Side-chain swaps in a nanobody against an Adhaeribacter DUF4890 protein

A helical surface crowded with charged and polar side chains is an awkward thing to bind. Its glutamates, lysines and amides are already well served by water, so a binder has to replace the hydrogen bonds it displaces while making use of whatever nonpolar surface lies between them. That was the problem posed by this site on a DUF4890 domain-containing protein from Adhaeribacter, and the binder was a nanobody. All structures and binding outcomes described here were predicted by computer, and none was measured.

Target sequence: MKNLIFTFALILALTSGSAFAQSGNLDSRVANTTREMSAQLGLNESEYIKLKALNRERFSKAAQITSMYSNDVAMREMKLNELQNSFETELRAFLNPKQLESYAAYKESNASFTAFSDEEKK

Starting nanobody: QVQLQESGGGLVQPGGSLRLSCAASGLTFDSLLMSWYRQAPGKERELVATTYVGSDSTQYADSVKGRFTISRDNAKNTVSLQMNSLKPEDTAVYYCNLIEFLPGKPARYWGQGTQVTVSS

Predicted complex (target, then binder):
Amino acid sequence: MKNLIFTFALILALTSGSAFAQSGNLDSRVANTTREMSAQLGLNESEYIKLKALNRERFSKAAQITSMYSNDVAMREMKLNELQNSFETELRAFLNPKQLESYAAYKESNASFTAFSDEEKK
Amino acid sequence: QVQLQESGGGLVQPGGSLRLSCAASGLTFDSLLMSWYRQAPGKERELVATTYVGSDSTQYADSVKGRFTISRDNAKNTVSLQMNSLKPEDTAVYYCNLIEFLPGKPARYWGQGTQVTVSS
Repeated sequence: MKNLIFTFALILALTSGSAFAQSGNLDSRVANTTREMSAQLGLNESEYIKLKALNRERFSKAAQITSMYSNDVAMREMKLNELQNSFETELRAFLNPKQLESYAAYKESNASFTAFSDEEKK
Repeated sequence: QVQLQESGGGLVQPGGSLRLSCAASGLTFDSLLMSWYRQAPGKERELVATTYVGSDSTQYADSVKGRFTISRDNAKNTVSLQMNSLKPEDTAVYYCNLIEFLPGKPARYWGQGTQVTVSS
């Protein structure tokens, strides 16, 4: 994953504070993450739309998990891991083999990129 | 531990055929991306053919379309590459590559390579 997107996503995570700010932060984070992933995977428009929907769902659910288990780190991490596995299963279902290779290479090149590193934070 | 055993390389004349095979053992999961790569002397390693067990989909490099066919035997976790109408440009070390989509992080494995030489 490109360092620019990590920096951008990290900055958004660090600036989140109010529900109003978090709503705008979510939309921007979804758009930017989807754009980067689409560029790395070479998605067509149909695949881009599917990925954007998946990213919105997983970021929204990650925020709910973080809020719900704010005082239980073990449960929060367990629930975020379950969410990540569900997302990756859905992603693999619509990627072709070359796109799957790119996804694997992307994860290898940046150890913190896909994990919910940003989504496992608050 | 995952191990890959490649076979089927050799010397062949232009226009000839070879069949490469790669058997995987020690797998934990069945969501597998199975690929063949090749590397000619002085060149970068390049993808030749790839197939995904989960969606039963297959893709090829443009340079081999219509001449090479990737196939797999899921019961034996074996992937094969049928190479027809071979050209001198196909001369390379061919590598089996397997990605196991484990929970959390994919695991990638490489074979040791098998030499294919196409010469008149």

Residues were numbered sequentially along each chain, without an antibody numbering scheme. In the starting model, nanobody Leu33, Thr50, Tyr52, Ser57 and Gln59 gathered around the target stretch from Arg92 to Glu101. The CDR3 loop reached along the helix bearing target Ala104 and Lys107, and its Arg108 formed salt bridges with target Glu101 and Glu108. Each mutant was made from the best design so far, called the reference, and compared with it.

The first mutant, Pro103→Thr in CDR3, came out level with the reference in the prediction. The proline had only grazed target Asn85, and the threonine was similarly loose against target Asn81, Gln84, Asn85 and Glu88. Nearby, nanobody Phe101 gained contact with target Ala104, and nanobody Pro106 with target Glu108. The new hydroxyl found no steady partner, which may explain the lack of benefit. The starting design remained the reference.

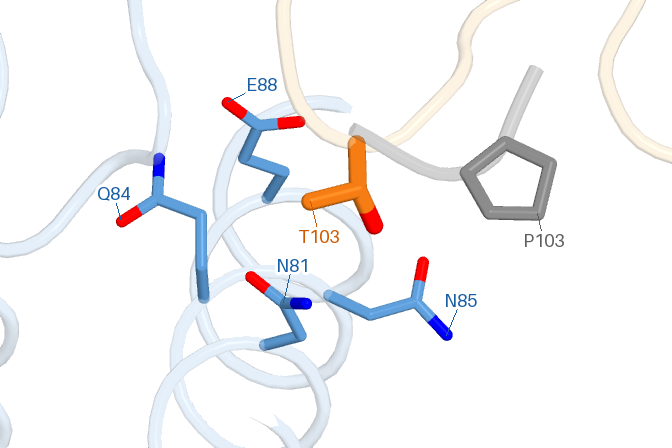
Pro103→Thr, with the old side chain in gray, the new one in orange, and target Asn81, Gln84, Asn85 and Glu88 in blue. Each close-up shows one of several predicted models, with close polar atoms joined by dashes; the text follows the consensus of the predictions, so the two can differ.

Gln59→Pro in CDR2 was expected to hurt badly. The glutamine had lain across target Asn96, Pro97 and Lys98 and hydrogen-bonded to the backbone of that lysine. The mutant could not be placed reliably on the target, so its contacts were unknown. Proline has neither the reach nor the amide of glutamine, and its ring may also have distorted the strand. Gln59 was retained.

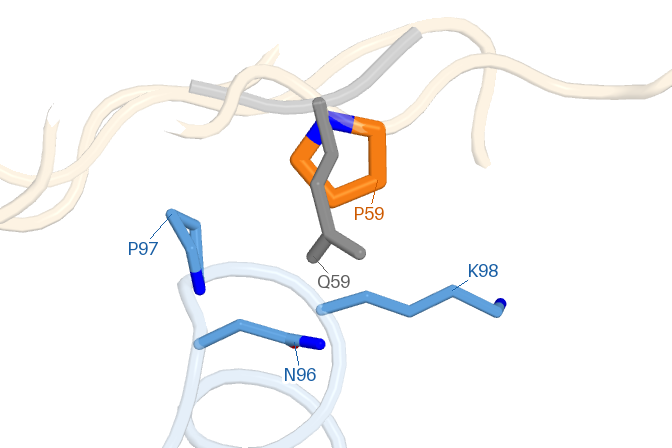
Gln59→Pro, shown with target Asn96, Pro97 and Lys98.

With Ser55→Thr, also in CDR2, the mutant came out ahead in the prediction. Serine had made only glancing contact with target Leu95, whereas threonine rested against target Ala93. Threonine keeps the hydroxyl and adds a methyl group, a plausible match for the small nonpolar side chain of alanine. This mutant became the reference.

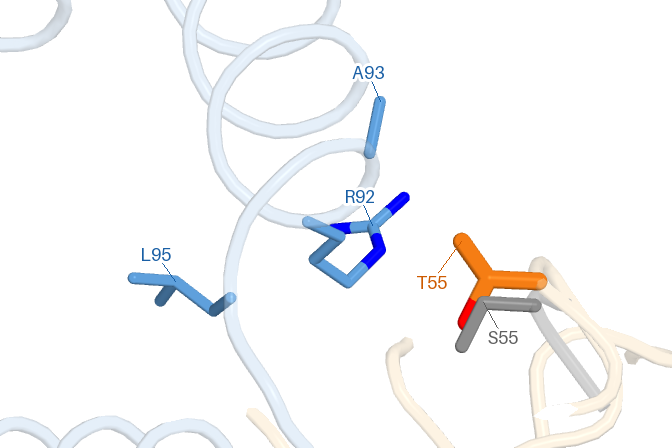
Ser55→Thr beside target Arg92, Ala93 and Leu95.

Pro103→Thr, now made alongside Thr55, left predicted binding about where it was. In place of the proline's faint contact with target Asn85, the threonine formed a hydrogen bond to that residue. Nanobody Phe101 also met target Tyr103, and nanobody Pro106 met target Glu108. These additions brought no clear return, perhaps because an exposed hydrogen bond does little more than replace one to water. The swap was not kept.

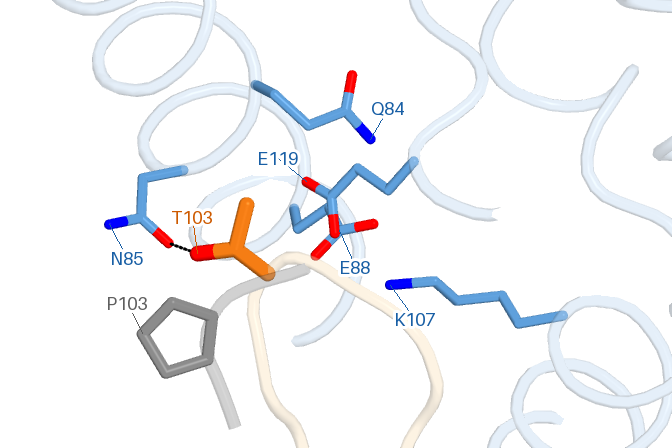
Pro103→Thr with target Gln84, Asn85, Glu88, Lys107 and Glu119.

Ile99→Val in CDR3 was expected neither to help nor to hurt. Isoleucine had sat against target Ala104, while valine, shorter by one carbon, only brushed target Glu101 and Ala104. The looser fit carried no evident cost, suggesting that the extra carbon contributed little. The reference kept Ile99.

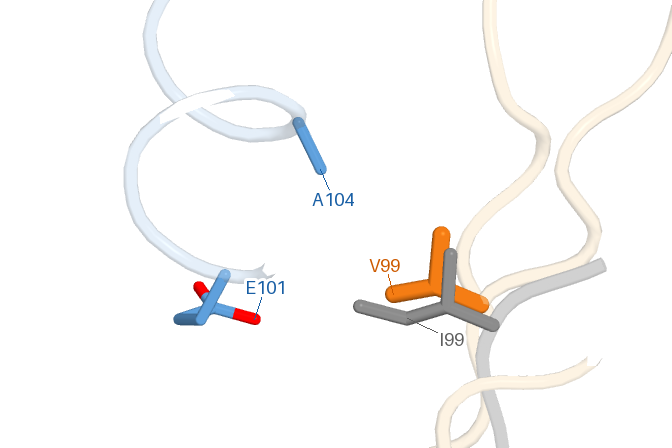
Ile99→Val near target Glu101 and Ala104.

The Pro103→Gln mutant fell far behind in the prediction. Proline had made little contact beyond skimming target Asn85, and the glutamine version gave no trustworthy bound structure. Losing so light a contact did not explain so large a drop. A long, flexible side chain may have fitted poorly here or altered the loop, but the loss of proline alone was an unlikely cause, since threonine had been tolerated. The swap was discarded.

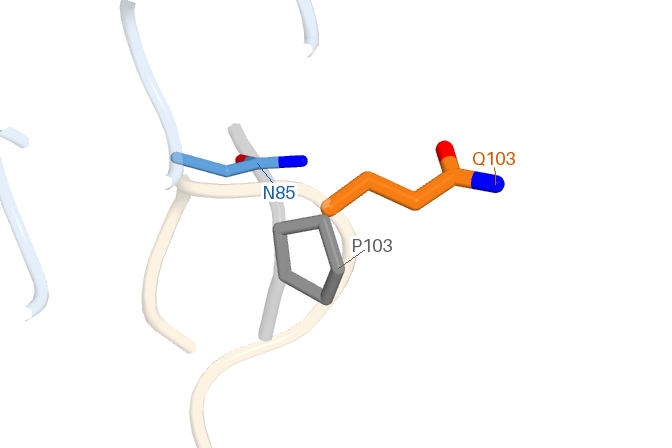
Pro103→Gln laid onto the earlier design's pose, with target Asn85.

In CDR1, Ser31→Phe came out behind the reference in the prediction. The serine had hydrogen-bonded to target Arg92, and the phenylalanine scarcely reached the same residue. An aromatic ring can stack against an arginine, but this one apparently gave up a polar interaction without gaining useful packing. Ser31 stayed.

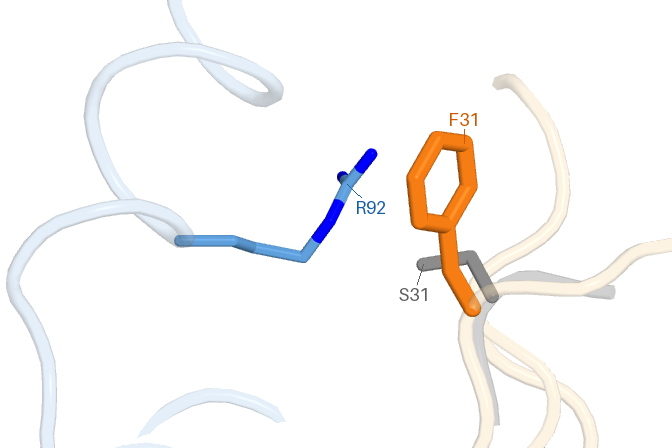
Ser31→Phe next to target Arg92.

Gly104→Lys in CDR3 made no appreciable difference to predicted binding. The glycine backbone had formed a hydrogen bond with target Lys107, whereas the new lysine had only marginal contact with it. Neither losing that bond nor adding a positive charge registered as a penalty, which suggested that the bond was dispensable and the lysine could stay in solvent. The reference was unchanged.

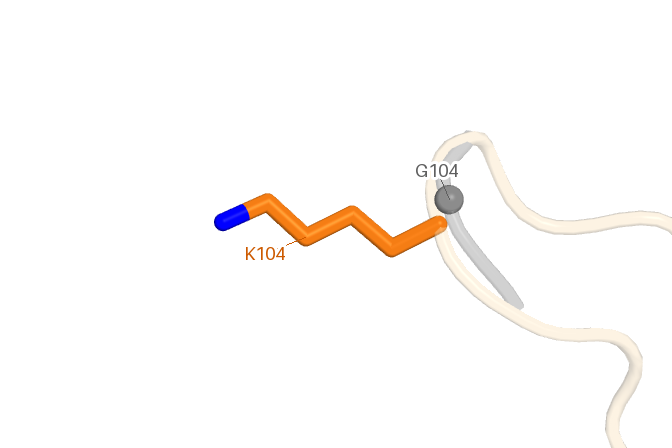
Gly104→Lys, with the old binder laid onto the new pose and no target residue close enough to be drawn.

Pro106→Val, further along CDR3, was expected to help. Proline had leaned on target Ala104 and Lys107, and valine instead lay against target Ala104 and Glu108. The hydrogen bond from the nanobody's Gly104 backbone to target Lys107 disappeared, again without apparent harm. A compact branched side chain may have fitted better over the alanine and the carbon stem of the glutamate, or removing the proline ring may have let the loop settle differently. Val106 joined Thr55 in the new reference.

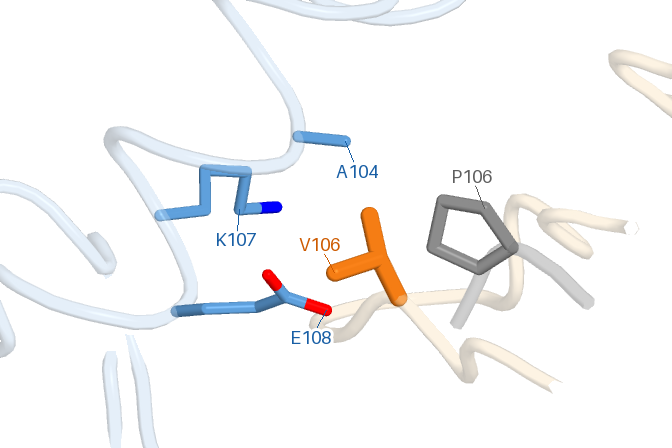
Pro106→Val with target Ala104, Lys107 and Glu108.

The prediction put Tyr52→Trp in CDR2 behind the reference. Tyrosine had hydrogen-bonded to target Arg92 while pressing against that residue and target Leu100. Tryptophan kept this packing, added target Pro97 and made its hydrogen bond to the backbone of target Arg92. In CDR3, the Gly104 backbone gained a bond to target Asn85, but Val106 lost contact with target Glu108. The larger ring seemed to have shifted the fit across the interface at a net cost, and Tyr52 was kept.

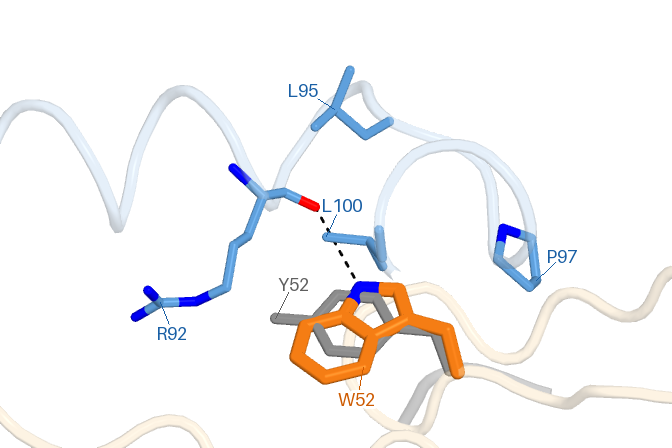
Tyr52→Trp among target Arg92, Leu95, Pro97 and Leu100.

Ile99→Val, repeated with Val106 present, finished about even with the reference in the prediction. This time valine held the contact with target Ala104 just as isoleucine had. Either branched side chain appeared adequate for covering the alanine, and the swap was not carried forward.

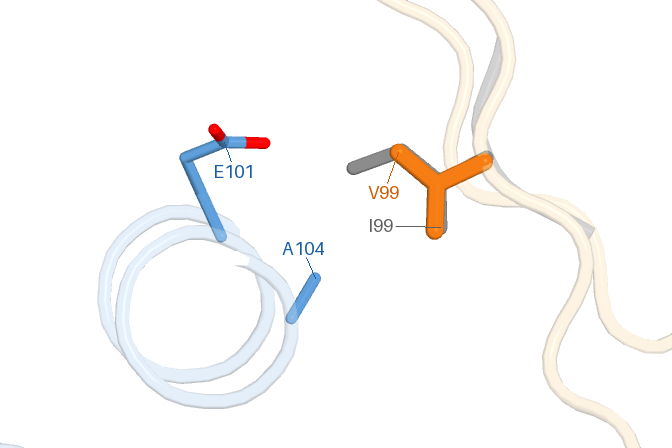
Ile99→Val, drawn with target Glu101 and Ala104.

Val106→Arg was expected to hurt a great deal. Valine had fitted against target Ala104 and Glu108, and with arginine no dependable binding arrangement emerged. Although the glutamate might look like a salt-bridge partner, it had been paired with nanobody Arg108 from the start, and the positive target Lys107 lay next to it. A long, charged side chain probably suited this close approach to the helix less well than compact proline or valine. Val106 remained.

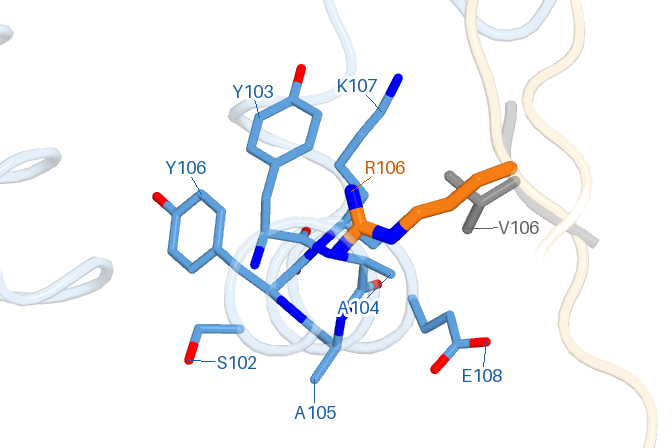
Val106→Arg laid onto the earlier design's pose, with target residues Ser102 through Glu108.

Pro103→Thr, made on the reference carrying Thr55 and Val106, came out ahead in the prediction. Where proline had hardly met target Asn85, threonine nestled against target Gln84 and Asn85 and hydrogen-bonded to the asparagine. The nanobody's Gly104 backbone gained a bond to target Glu88, and its Phe101 gained contact with target Tyr103. Only Val106 distinguished this background from the previous one in which the swap had been neutral. Replacing Pro106 may therefore have freed the loop to bring both the threonine and the neighbouring backbone up to this polar patch. Thr103 was carried into the reference.

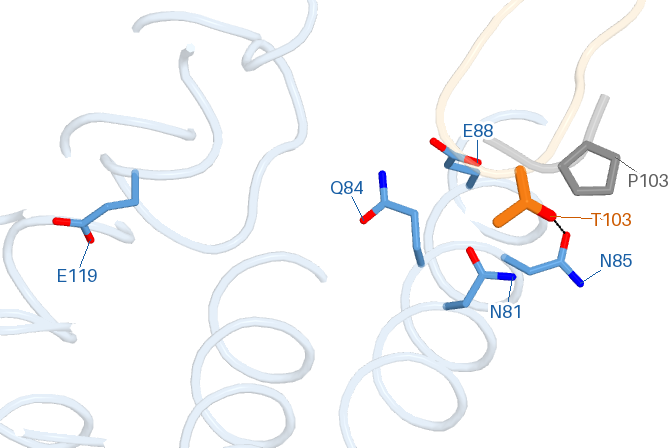
Pro103→Thr with target Asn81, Gln84, Asn85, Glu88 and Glu119.

For Asp30→Asn in CDR1, the prediction was essentially a tie. Neither residue held a persistent contact with the target, so removing the negative charge presumably changed little at the interface. Asp30 was left in place.

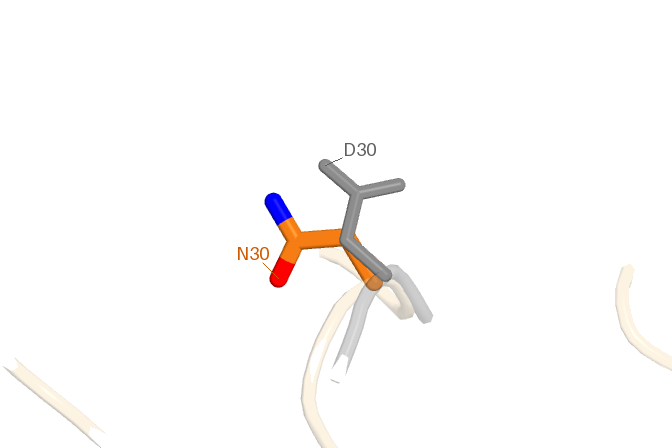
Asp30→Asn, with no target residue near enough to be drawn.

Tyr52→Ala landed far behind the reference in the prediction. The tyrosine's hydrogen bond to target Arg92 and its packing against target Arg92 and Leu100 gave way to faint contacts with target Pro97 and Leu100. Nanobody Thr55 also came away from target Ala93, and nanobody Gln59 and Tyr60 lost their hydrogen bonds to target Lys98. Taken with the tryptophan result, this suggested that tyrosine had the size and polarity to seat the whole CDR2 region. The swap was rejected.

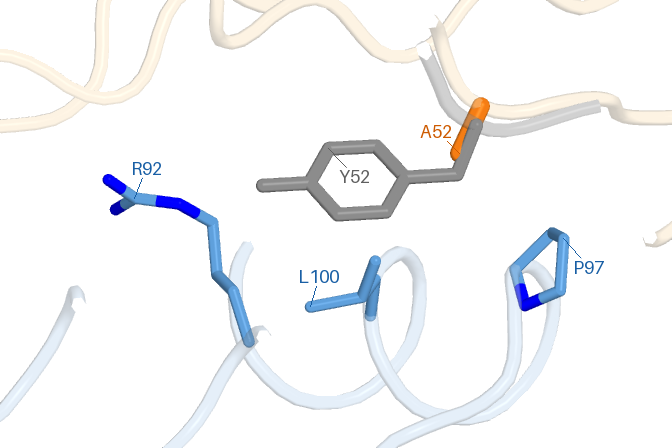
Tyr52→Ala with target Arg92, Pro97 and Leu100.

Thr50→Tyr in CDR2 was expected to hurt severely. Threonine had sat directly against target Pro97, and the tyrosine mutant yielded no credible complex. Nanobody Leu33, Ser57 and Gln59 already surrounded that proline, so there was probably no room for a large ring. The reference kept Thr50.

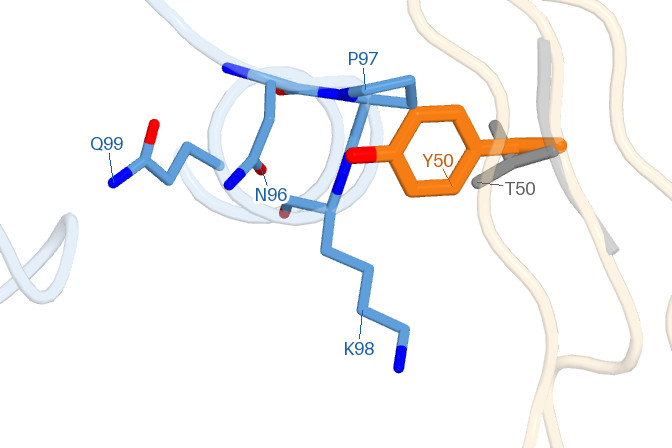
Thr50→Tyr laid onto the earlier design's pose, with target Asn96, Pro97, Lys98 and Gln99.

The best design overall carried Ser55→Thr, Pro106→Val and Pro103→Thr. It came out far ahead of the starting nanobody in the prediction, and its interface was modelled with confidence.

Final nanobody: QVQLQESGGGLVQPGGSLRLSCAASGLTFDSLLMSWYRQAPGKERELVATTYVGTDSTQYADSVKGRFTISRDNAKNTVSLQMNSLKPEDTAVYYCNLIEFLTGKVARYWGQGTQVTVSS

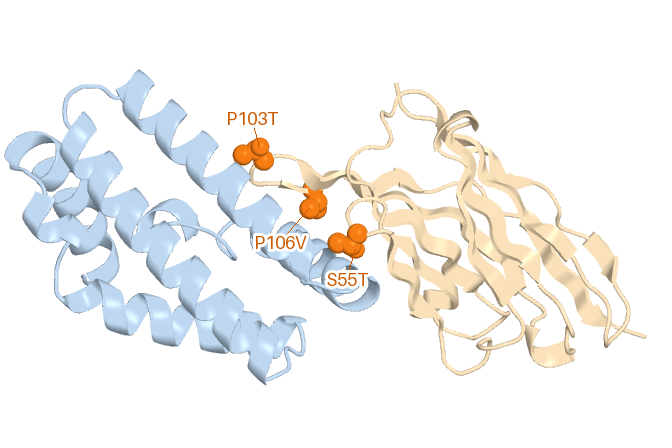
The whole final complex, with the target in pale blue, the nanobody in pale orange and the side chains that differ from the start as orange spheres.

The predictions favored a binder that fitted closely around target Pro97 and Leu100 and met the surrounding polar groups with hydrogen bonds. On the nanobody, this meant tyrosine at 52 against target Arg92 and Leu100, a small residue such as threonine at 50 against target Pro97, and glutamine at 59 reaching the backbone of target Lys98. Nanobody Leu33 and Phe101 supplied further nonpolar cover, Tyr37 bonded to target Glu101, and Arg108 paired with target Glu101 and Glu108, although no swap tested these positions.

Around that core, the predicted gains came from compact, branched side chains: threonine at 55 against target Ala93, valine at 106 on the helix around target Ala104, and threonine at 103 against target Gln84 and Asn85. The last of these helped only once Val106 was present, so a neutral swap could be worth repeating after its loop had changed. Valine at nanobody position 99, lysine at 104 and asparagine at 30 made little difference where tried. The predictions argued against proline at 59, against either tryptophan or alanine in place of Tyr52, and against bulky or long side chains where small ones had served, namely phenylalanine at 31, tyrosine at 50, glutamine at 103 and arginine at 106.